Researcher: A tryptophan on one of the target's helices offers a broad aromatic face at this site, close to a tyrosine. The target is a rhodanese-related sulfurtransferase from Desmospora, and the binder is a 71-residue minibinder.

Target sequence: MSQIREITAAMFADKIKKKELQHALLLDVREPREWKVYHVPGSVLIPLNSLSQRWPELEVGRELFVFCAHGVRSVYAVQWLAELKQWDLVHVNGGLAEVALHLEEKDLPPGADGSR

Starting binder: DEEDEAPVTAEDRAFYLRMLDLFGPHLARRHGPEVQEMAERLKAAIRSGGEDDDAEIRRAMDQFFDLMRDE

Folding the sequences together gives this model.
């Protein structure tokens, strides 16, 4: 079972601004309608209800940051992932709603799945 | 995926059961005790259901995930 580390929304936002996440996997477990409004560039969208089918898209061995809108859905995602395989897991406390408080709008552009 | 009639695999069933254990009580506190009753009935159906119940199981799980949608 993997250990789950945590990062504050402020620290995660700082990593986004400083572009310090290029080697990590960034897992967004929100819904597509949320992604269309804004997203973390470079992240992968796998809605929580699809995680059991789509987790193979995630490369084991990379630092894996997991987040959602308010930090609730992602708690369940990391708990399930930790039971599934040995991951290098980091949960983003407070979700993107709190992360966004430390960023400008241009840092979280609309997601590409929206076709916009 | 979401309207897929594919079978609910053993891995999917394990995932669904685990998610219901993890978020069912929380959702019951937030949305009322009838949500816990629905979660318990759904878990029983998942444990005992055959492949003929897969579409109903997926639909019911989608409803539970919808309750988490804005969290």
């Amino acid at each position: 079972m993997s250990q789950i580390r945590e990062i504050t929304a402020a620290m995660f936002a700082d990593k986004i601004k400083k572009k310090e996440l290029q080697h990590a996997l960034l897992l967004d477990v929100r819904e597509p309608r949320e992604w269309k409004v804004y997203h973390v560039p470079g992240s992968v969208l796998i809605p929580l209800n699809s995680l059991s089918q789509r987790w193979p898209e995630l490369e084991v061995g990379r630092e894996l940051f997991v987040f959602c809108a308010h930090g609730v859905r992602s708690v369940y995602a990391v708990q399930w992932l930790a039971e599934l395989k040995q991951w290098d897991l980091v949960h983003v406390n407070g979700g993107l709603a709190e992360v966004a408080l430390h960023l400008e709008e241009k840092d979280l552009p609309p997601g590409a799945d929206g076709s916009r | 995926d979401e309207e897929d009639e594919a079978p609910v695999t053993a891995e999917d069933r394990a995932f669904y059961l685990r998610m219901l254990d993890l978020f069912g009580p929380h959702l019951a506190r937030r949305h009322g005790p009838e949500v816990q009753e629905m979660a318990e009935r759904l878990k029983a159906a998942i444990r005992s259901g055959g492949e003929d119940d897969d579409a109903e199981i997926r639909r019911a799980m989608d409803q539970f995930f919808d309750l988490m949608r804005d969290e």

Modeller: All structures and binding effects here are a model's predictions, not measurements.

Researcher: The first mutant is R18F with L22G, in the binder's first helix. Arg18 rests on target Trp80 and forms a salt bridge with Glu83, while Leu22 lies against target Tyr76 and Gln79. Is it an improvement?

Modeller: Yes, a predicted improvement, and it becomes the working design. Phe18 lies across target Gln79, Trp80 and Glu83, and the Gly22 backbone hydrogen-bonds to Tyr76. Aromatic packing and a closer approach may outweigh the lost salt bridge, though their contributions are inseparable.

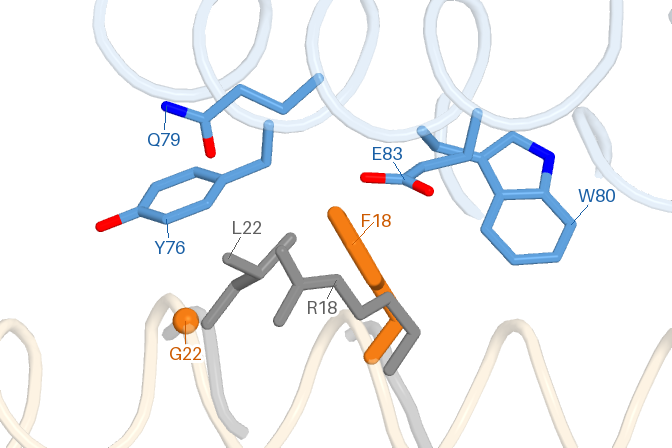
R18F and L22G near target Tyr76, Gln79, Trp80 and Glu83, with old side chains gray, new ones orange and target residues blue. Throughout, dashed lines are the polar contacts of just the one model drawn; a bond that most other predictions lack is treated as absent in the text.

Researcher: Do E11F, F18M and D70K improve binding? Glu11 hydrogen-bonds to target Trp55, Phe18 covers Trp80, and the Asp70 backbone bonds to target His70.

Modeller: No, predicted binding is far worse, with no reliable placement of the binder. Losing both a hydrogen bond and an aromatic ring could explain it.

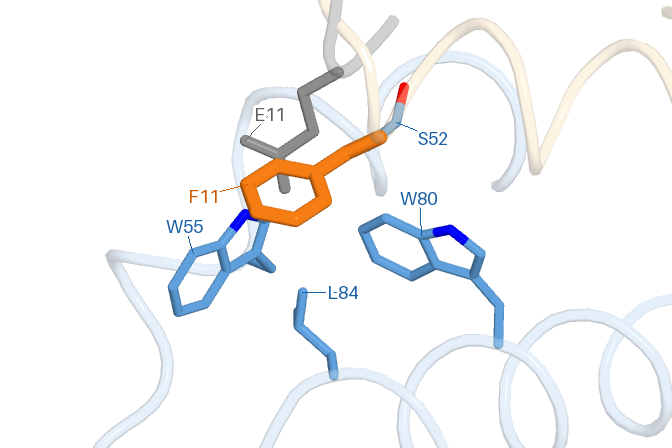
E11F beside target Ser52, Trp55, Trp80 and Leu84.

Researcher: Up, down or flat for F15M with F65T? Phe15 nestles among target Leu48, Leu51, Ser52 and Trp80. Phe65, in the third helix, meets target Leu48 and Asn49.

Modeller: Sharply down in the prediction, and the docking becomes uncertain. Both rings cover target Leu48, and flexible methionine and small threonine probably cover it less well.

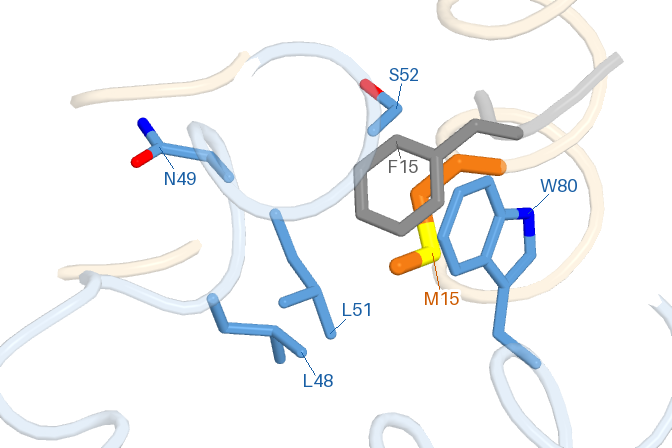
F15M among target Leu48, Asn49, Leu51, Ser52 and Trp80.

Researcher: Would F23H, D62E and R69A disrupt binding? Phe23 touches target Tyr76 and Asp62 hydrogen-bonds to Asn49. Arg69 touches target Glu31 and bonds through its backbone to Arg73.

Modeller: Yes, modelled binding weakens. His23 only grazes target Gln79, Glu62 only grazes Asn49, and Ala69 touches Arg73 without the hydrogen bond. Several small losses seem to add up.

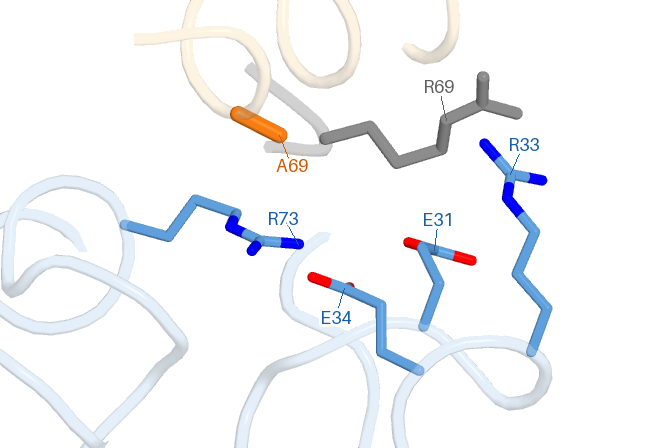
R69A near target Glu31, Arg33, Glu34 and Arg73.

Researcher: Does binding fall with E11N, F65W and R69W? The old residues meet target Trp55, Leu48 and Asn49, and Glu31 and Arg73, respectively.

Modeller: Yes, it is predicted to fall steeply, leaving no trustworthy complex. The tryptophans may be too bulky, or asparagine too short to reach target Trp55.

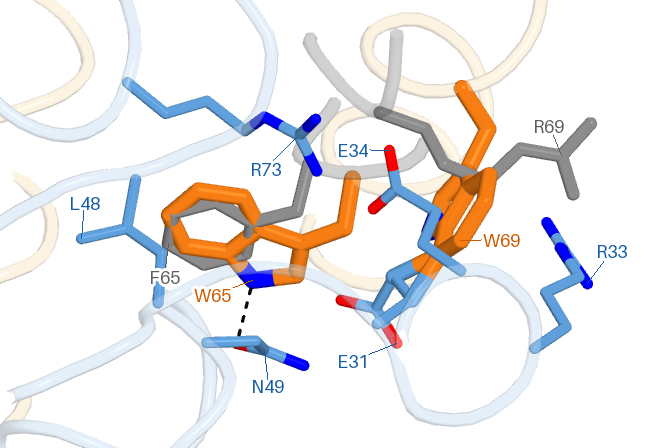
R69W and F65W near target Glu31, Arg33, Glu34, Leu48, Asn49 and Arg73.

Researcher: Is M68L with E71M an improvement? Met68 lies against target Arg73 and Tyr76. Glu71, the binder's last residue, touches target Val72 and pairs its backbone with His70, Gly71 and Val72.

Modeller: No, it is computed to be on par, so the working design stays. Leu68 still touches target Arg73, and Met71 keeps the bonds to His70 and Val72. Backbone pairing plausibly tolerates a different side chain.

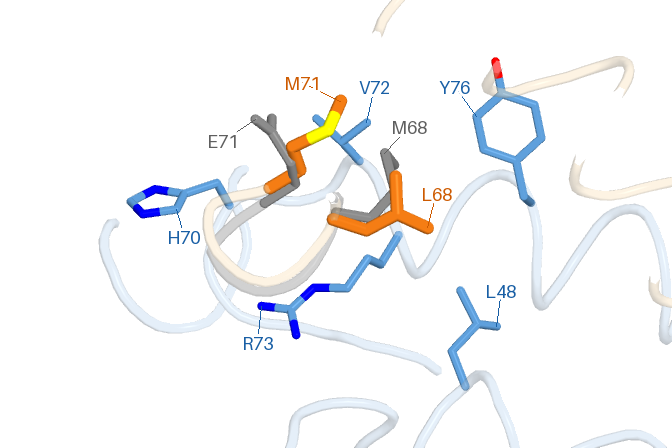
E71M and M68L beside target Leu48, His70, Val72, Arg73 and Tyr76.

Researcher: Do F18R, M68S and E71L improve binding? Phe18 covers target Trp80, Met68 meets Arg73 and Tyr76, and Glu71 pairs with the backbone around His70.

Modeller: No, expected binding is worse. Arg18 regains the salt bridge to target Glu83 but loses Gln79. Ser68 holds Arg73 without reaching Tyr76, and Leu71 touches Val72 without backbone pairing. The lost ring or lost pairing may be responsible.

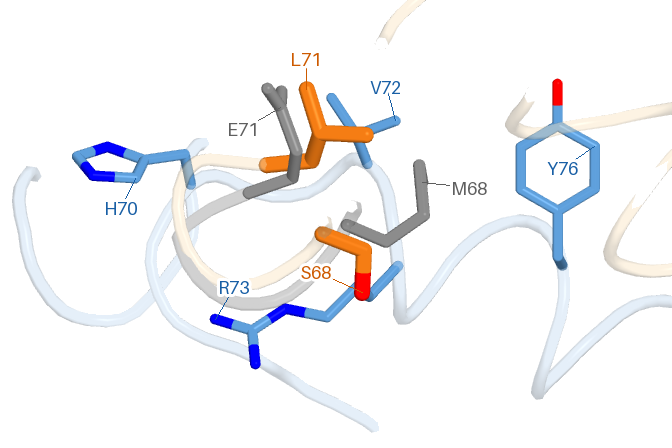
E71L and M68S beside target His70, Val72, Arg73 and Tyr76.

Researcher: Up, down or flat for F23Y with F65Y? Phe23 sits against target Tyr76, and Phe65 against Leu48 and Asn49.

Modeller: Far down, by prediction, with no dependable binding position. Each substitution adds just a hydroxyl, so at least one position may lack room or a partner for it.

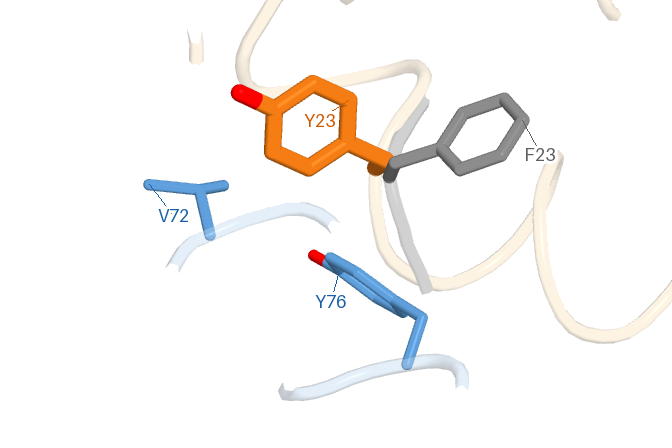
F23Y beside target Val72 and Tyr76.

Researcher: Would A14L with F65L disrupt binding? Ala14 has no steady contact, while Phe65 covers target Leu48 and Asn49.

Modeller: Yes, severely in the model, which cannot place the binder with confidence. Leucine may be a poor substitute for the flat ring, although crowding at binder position 14 is also possible.

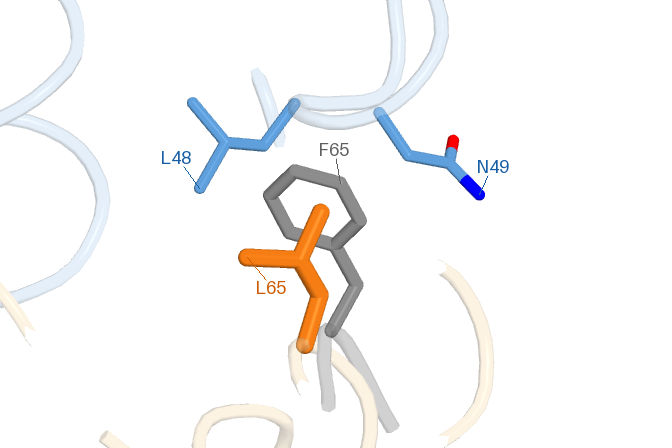
F65L beside target Leu48 and Asn49.

Researcher: Does binding go down with E5L, D62R and M68S? Glu5 makes no lasting contact, Asp62 hydrogen-bonds to target Asn49, and Met68 meets Arg73 and Tyr76.

Modeller: No, predicted binding rises greatly, and this becomes the working design. Leu5 has no steady partner, Arg62 skims target Asn49, and Ser68 keeps the backbone bond to Arg73. Binder Phe23 now reaches target Val72 and Arg73, perhaps using space that methionine vacates. But M68S also appears in a weaker mutant, so it cannot take sole credit.

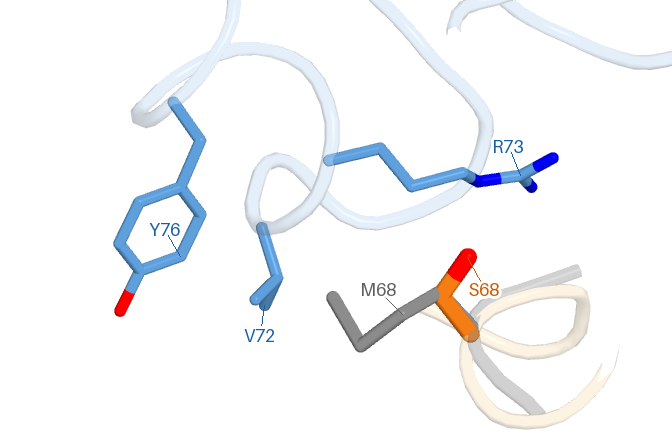
M68S beside target Val72, Arg73 and Tyr76.

Researcher: Are F23D, F65W and D70Y an improvement? Phe23 now contacts target Leu48, Val72, Arg73 and Tyr76. Phe65 covers Leu48 and Asn49, and Asp70 brushes target His70.

Modeller: No, they are a large predicted step backward, without a credible complex. Aspartate would put a charge into largely nonpolar packing, and tryptophan may again be too big.

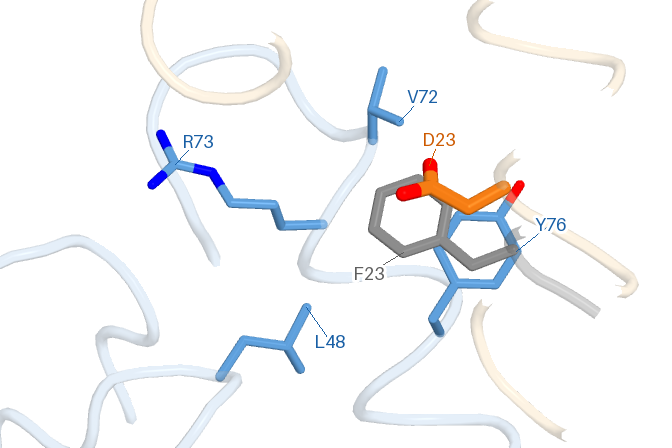
F23D among target Leu48, Val72, Arg73 and Tyr76.

Researcher: Do D12S, F18R and F23I improve binding? Asp12 hydrogen-bonds to target Ser52, while Phe18 and Phe23 lie against Trp80 and Tyr76, respectively.

Modeller: No, computed binding is much worse and the docking is unresolved. Removing both rings along with a hydrogen-bonding carboxylate probably strips too much from the first helix.

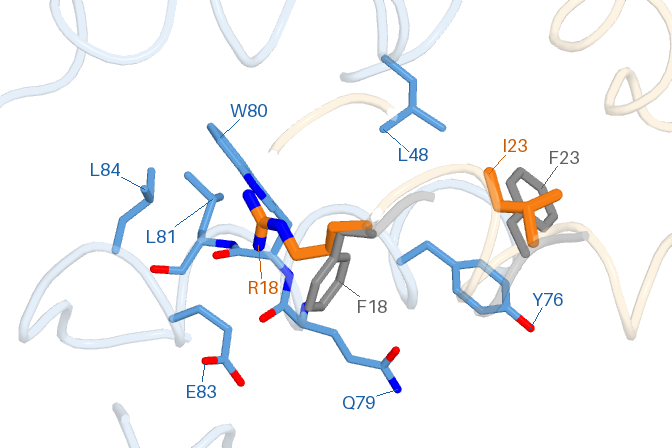
F18R and F23I overlaid on the earlier design's pose, near target Leu48, Tyr76, Gln79, Trp80, Leu81, Glu83 and Leu84.

Researcher: Up, down or flat for G22T, F65H and E71M? Gly22 grazes target Tyr76, Phe65 covers Leu48 and Asn49, and Glu71 pairs with the backbone around His70.

Modeller: Steeply down in the model, with no convincing placement. E71M is part of an earlier neutral mutant, so suspicion falls on branched threonine near target Tyr76 or polar histidine against Leu48.

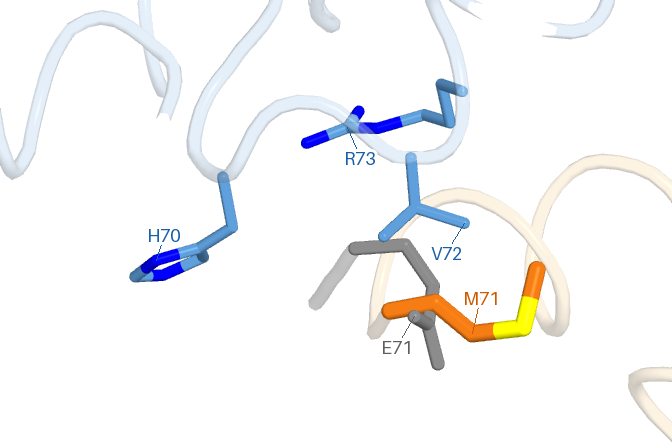
E71M overlaid on the earlier design's pose, beside target His70, Val72 and Arg73.

Researcher: Would E2S, D12H and F18P disrupt binding? Glu2 has no stable contact, Asp12 bonds to target Ser52, and Phe18 spans Gln79, Trp80 and Glu83.

Modeller: Yes, the predicted disruption is severe, and no reliable complex emerges. Proline removes the aromatic ring and a backbone hydrogen-bond donor, so it may distort the helix.

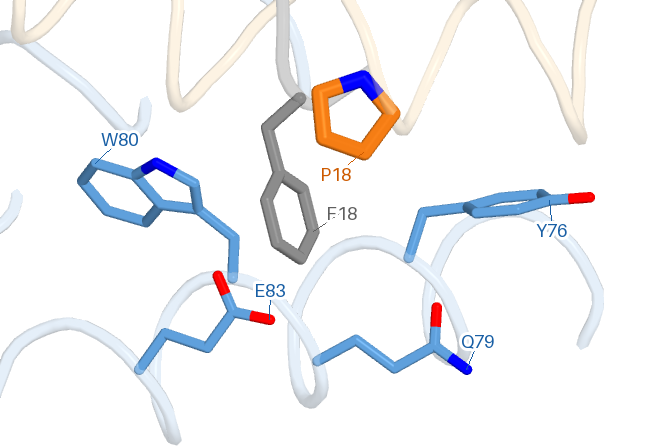
F18P near target Tyr76, Gln79, Trp80 and Glu83.

Researcher: Does binding drop with E2Q and E71F? Glu2 has no regular partner, and Glu71 touches target Val72 while pairing with the backbone there.

Modeller: Yes, it is expected to drop. Gln2 stays free, and Phe71 keeps the bonds to target His70 and Val72. Binder Phe18 trades target Gln79 and Glu83 for Tyr76, and Phe23 loses Leu48. The bulky ring may shift the binder, but the contacts give no clear cause.

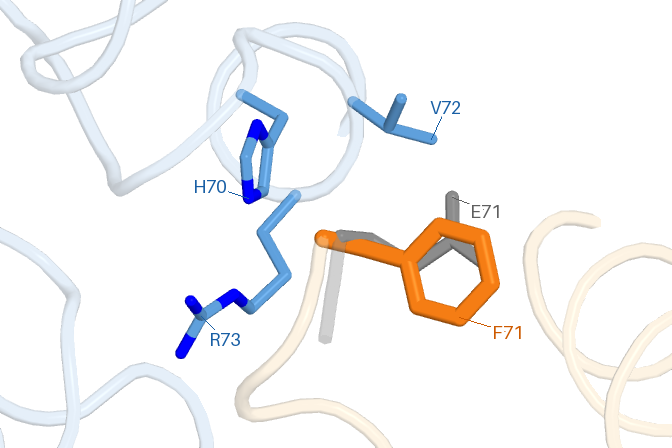
E71F beside target His70, Val72 and Arg73.

Researcher: Is E2D with S68N an improvement? Glu2 lacks steady contacts, and Ser68 rests on target Arg73 with a backbone hydrogen bond.

Modeller: No, it is a major step backward in the prediction. Asp2 remains unengaged, while Asn68 only skims target Val72 and Arg73. Methionine and serine both keep that hydrogen bond, so shape or backbone preference probably matters more than size.

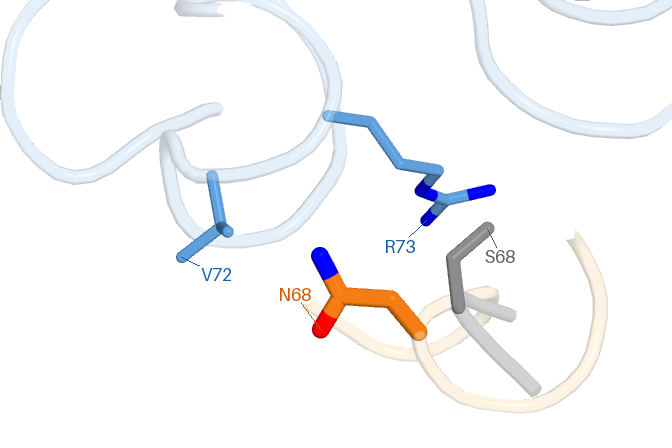
S68N beside target Val72 and Arg73.

Researcher: Do Y16F, G22P and R62K improve binding? Tyr16 lightly touches target Asn49 and Gln53, Gly22 brushes Tyr76, and Arg62 brushes Asn49.

Modeller: No, modelled binding is far worse. Pro22 presses against target Tyr76, but Phe16 and Lys62 have no steady contacts, and binder Phe23 loses target Leu48. Proline may strain the helix, costing more than its contact earns.

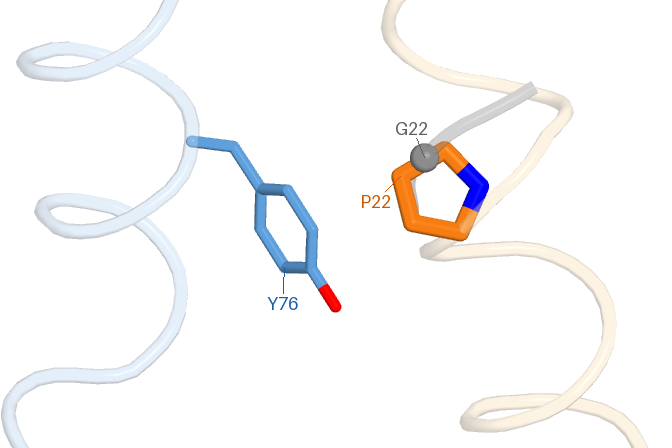
G22P beside target Tyr76.

Researcher: Up, down or flat for D1R, F23L and E71L? Asp1 has no lasting contact, Phe23 meets target Leu48, Val72, Arg73 and Tyr76, and Glu71 pairs with the backbone around His70.

Modeller: Up, as predicted, making this the working design. Arg1 stays free, Leu23 rests on target Arg73 and Tyr76, and Leu71 touches Val72 while keeping backbone bonds to His70 and Val72. Binder Phe18 reaches target Tyr76, and Gly22 hydrogen-bonds to it again. Smaller Leu23 may let the helix settle, though no substitution is isolated.

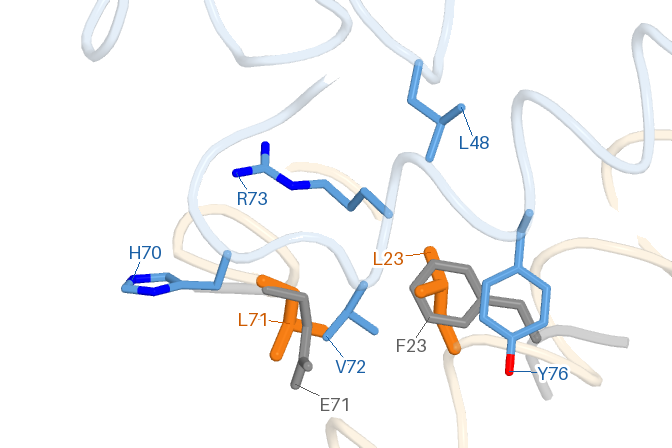
E71L and F23L near target Leu48, His70, Val72, Arg73 and Tyr76.

Researcher: Would D12N, F15H and M19R disrupt binding? Asp12 bonds to target Ser52, Phe15 sits among Leu48, Leu51, Ser52 and Trp80, and Met19 touches Leu48 and Tyr76.

Modeller: Yes, predicted binding suffers badly and the placement is uncertain. Polar histidine and charged arginine probably suit this hydrophobic patch poorly.

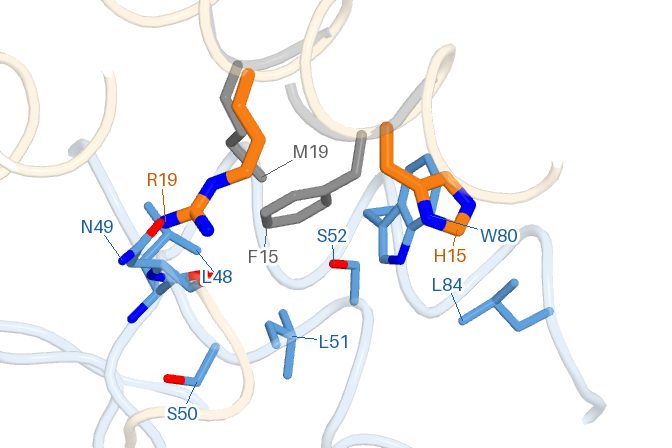
F15H and M19R overlaid on the earlier design's pose, near target Leu48, Asn49, Ser50, Leu51, Ser52, Trp80 and Leu84.

Researcher: Which design is best overall?

Modeller: The one carrying D1R, E5L, R18F, L22G, F23L, D62R, M68S and E71L. Its interface is confidently modelled, and it is predicted to bind far better than the start.

Final binder: REEDLAPVTAEDRAFYLFMLDGLGPHLARRHGPEVQEMAERLKAAIRSGGEDDDAEIRRAMRQFFDLSRDL

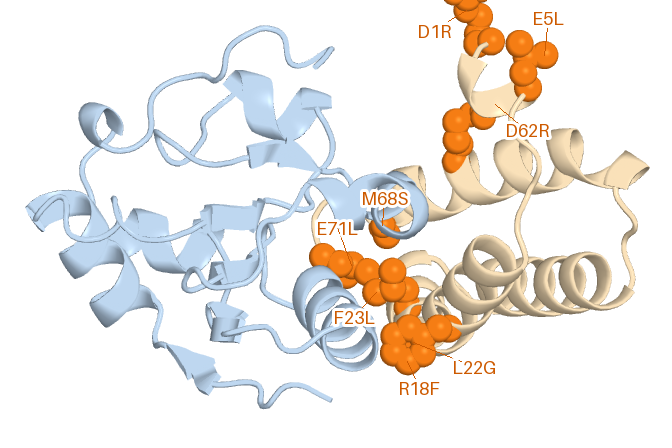
The final complex, with the target pale blue, the binder pale orange and side chains that differ from the start as orange spheres.

Researcher: What does this target want from a binder?

Modeller: The predictions favor nonpolar cover for target Leu48, Tyr76 and Trp80, supplied by binder Phe15, Phe18, Met19, Leu23 and Phe65. Every mutant replacing Phe65 fares far worse, though always alongside other substitutions. Glycine at binder position 22 appears to suit a close approach to target Tyr76.

Around that core, they favor binder Glu11 and Asp12 hydrogen-bonding to target Trp55 and Ser52, and binder His26 bonding to target Tyr76. At the binder's tail, Ser68 holds target Arg73 through its backbone, and Leu71 pairs with target His70 and Val72. They disfavor proline in the first helix, polar or charged groups in the hydrophobic patch, asparagine at 68 and, more tentatively, a bulky ring at 71.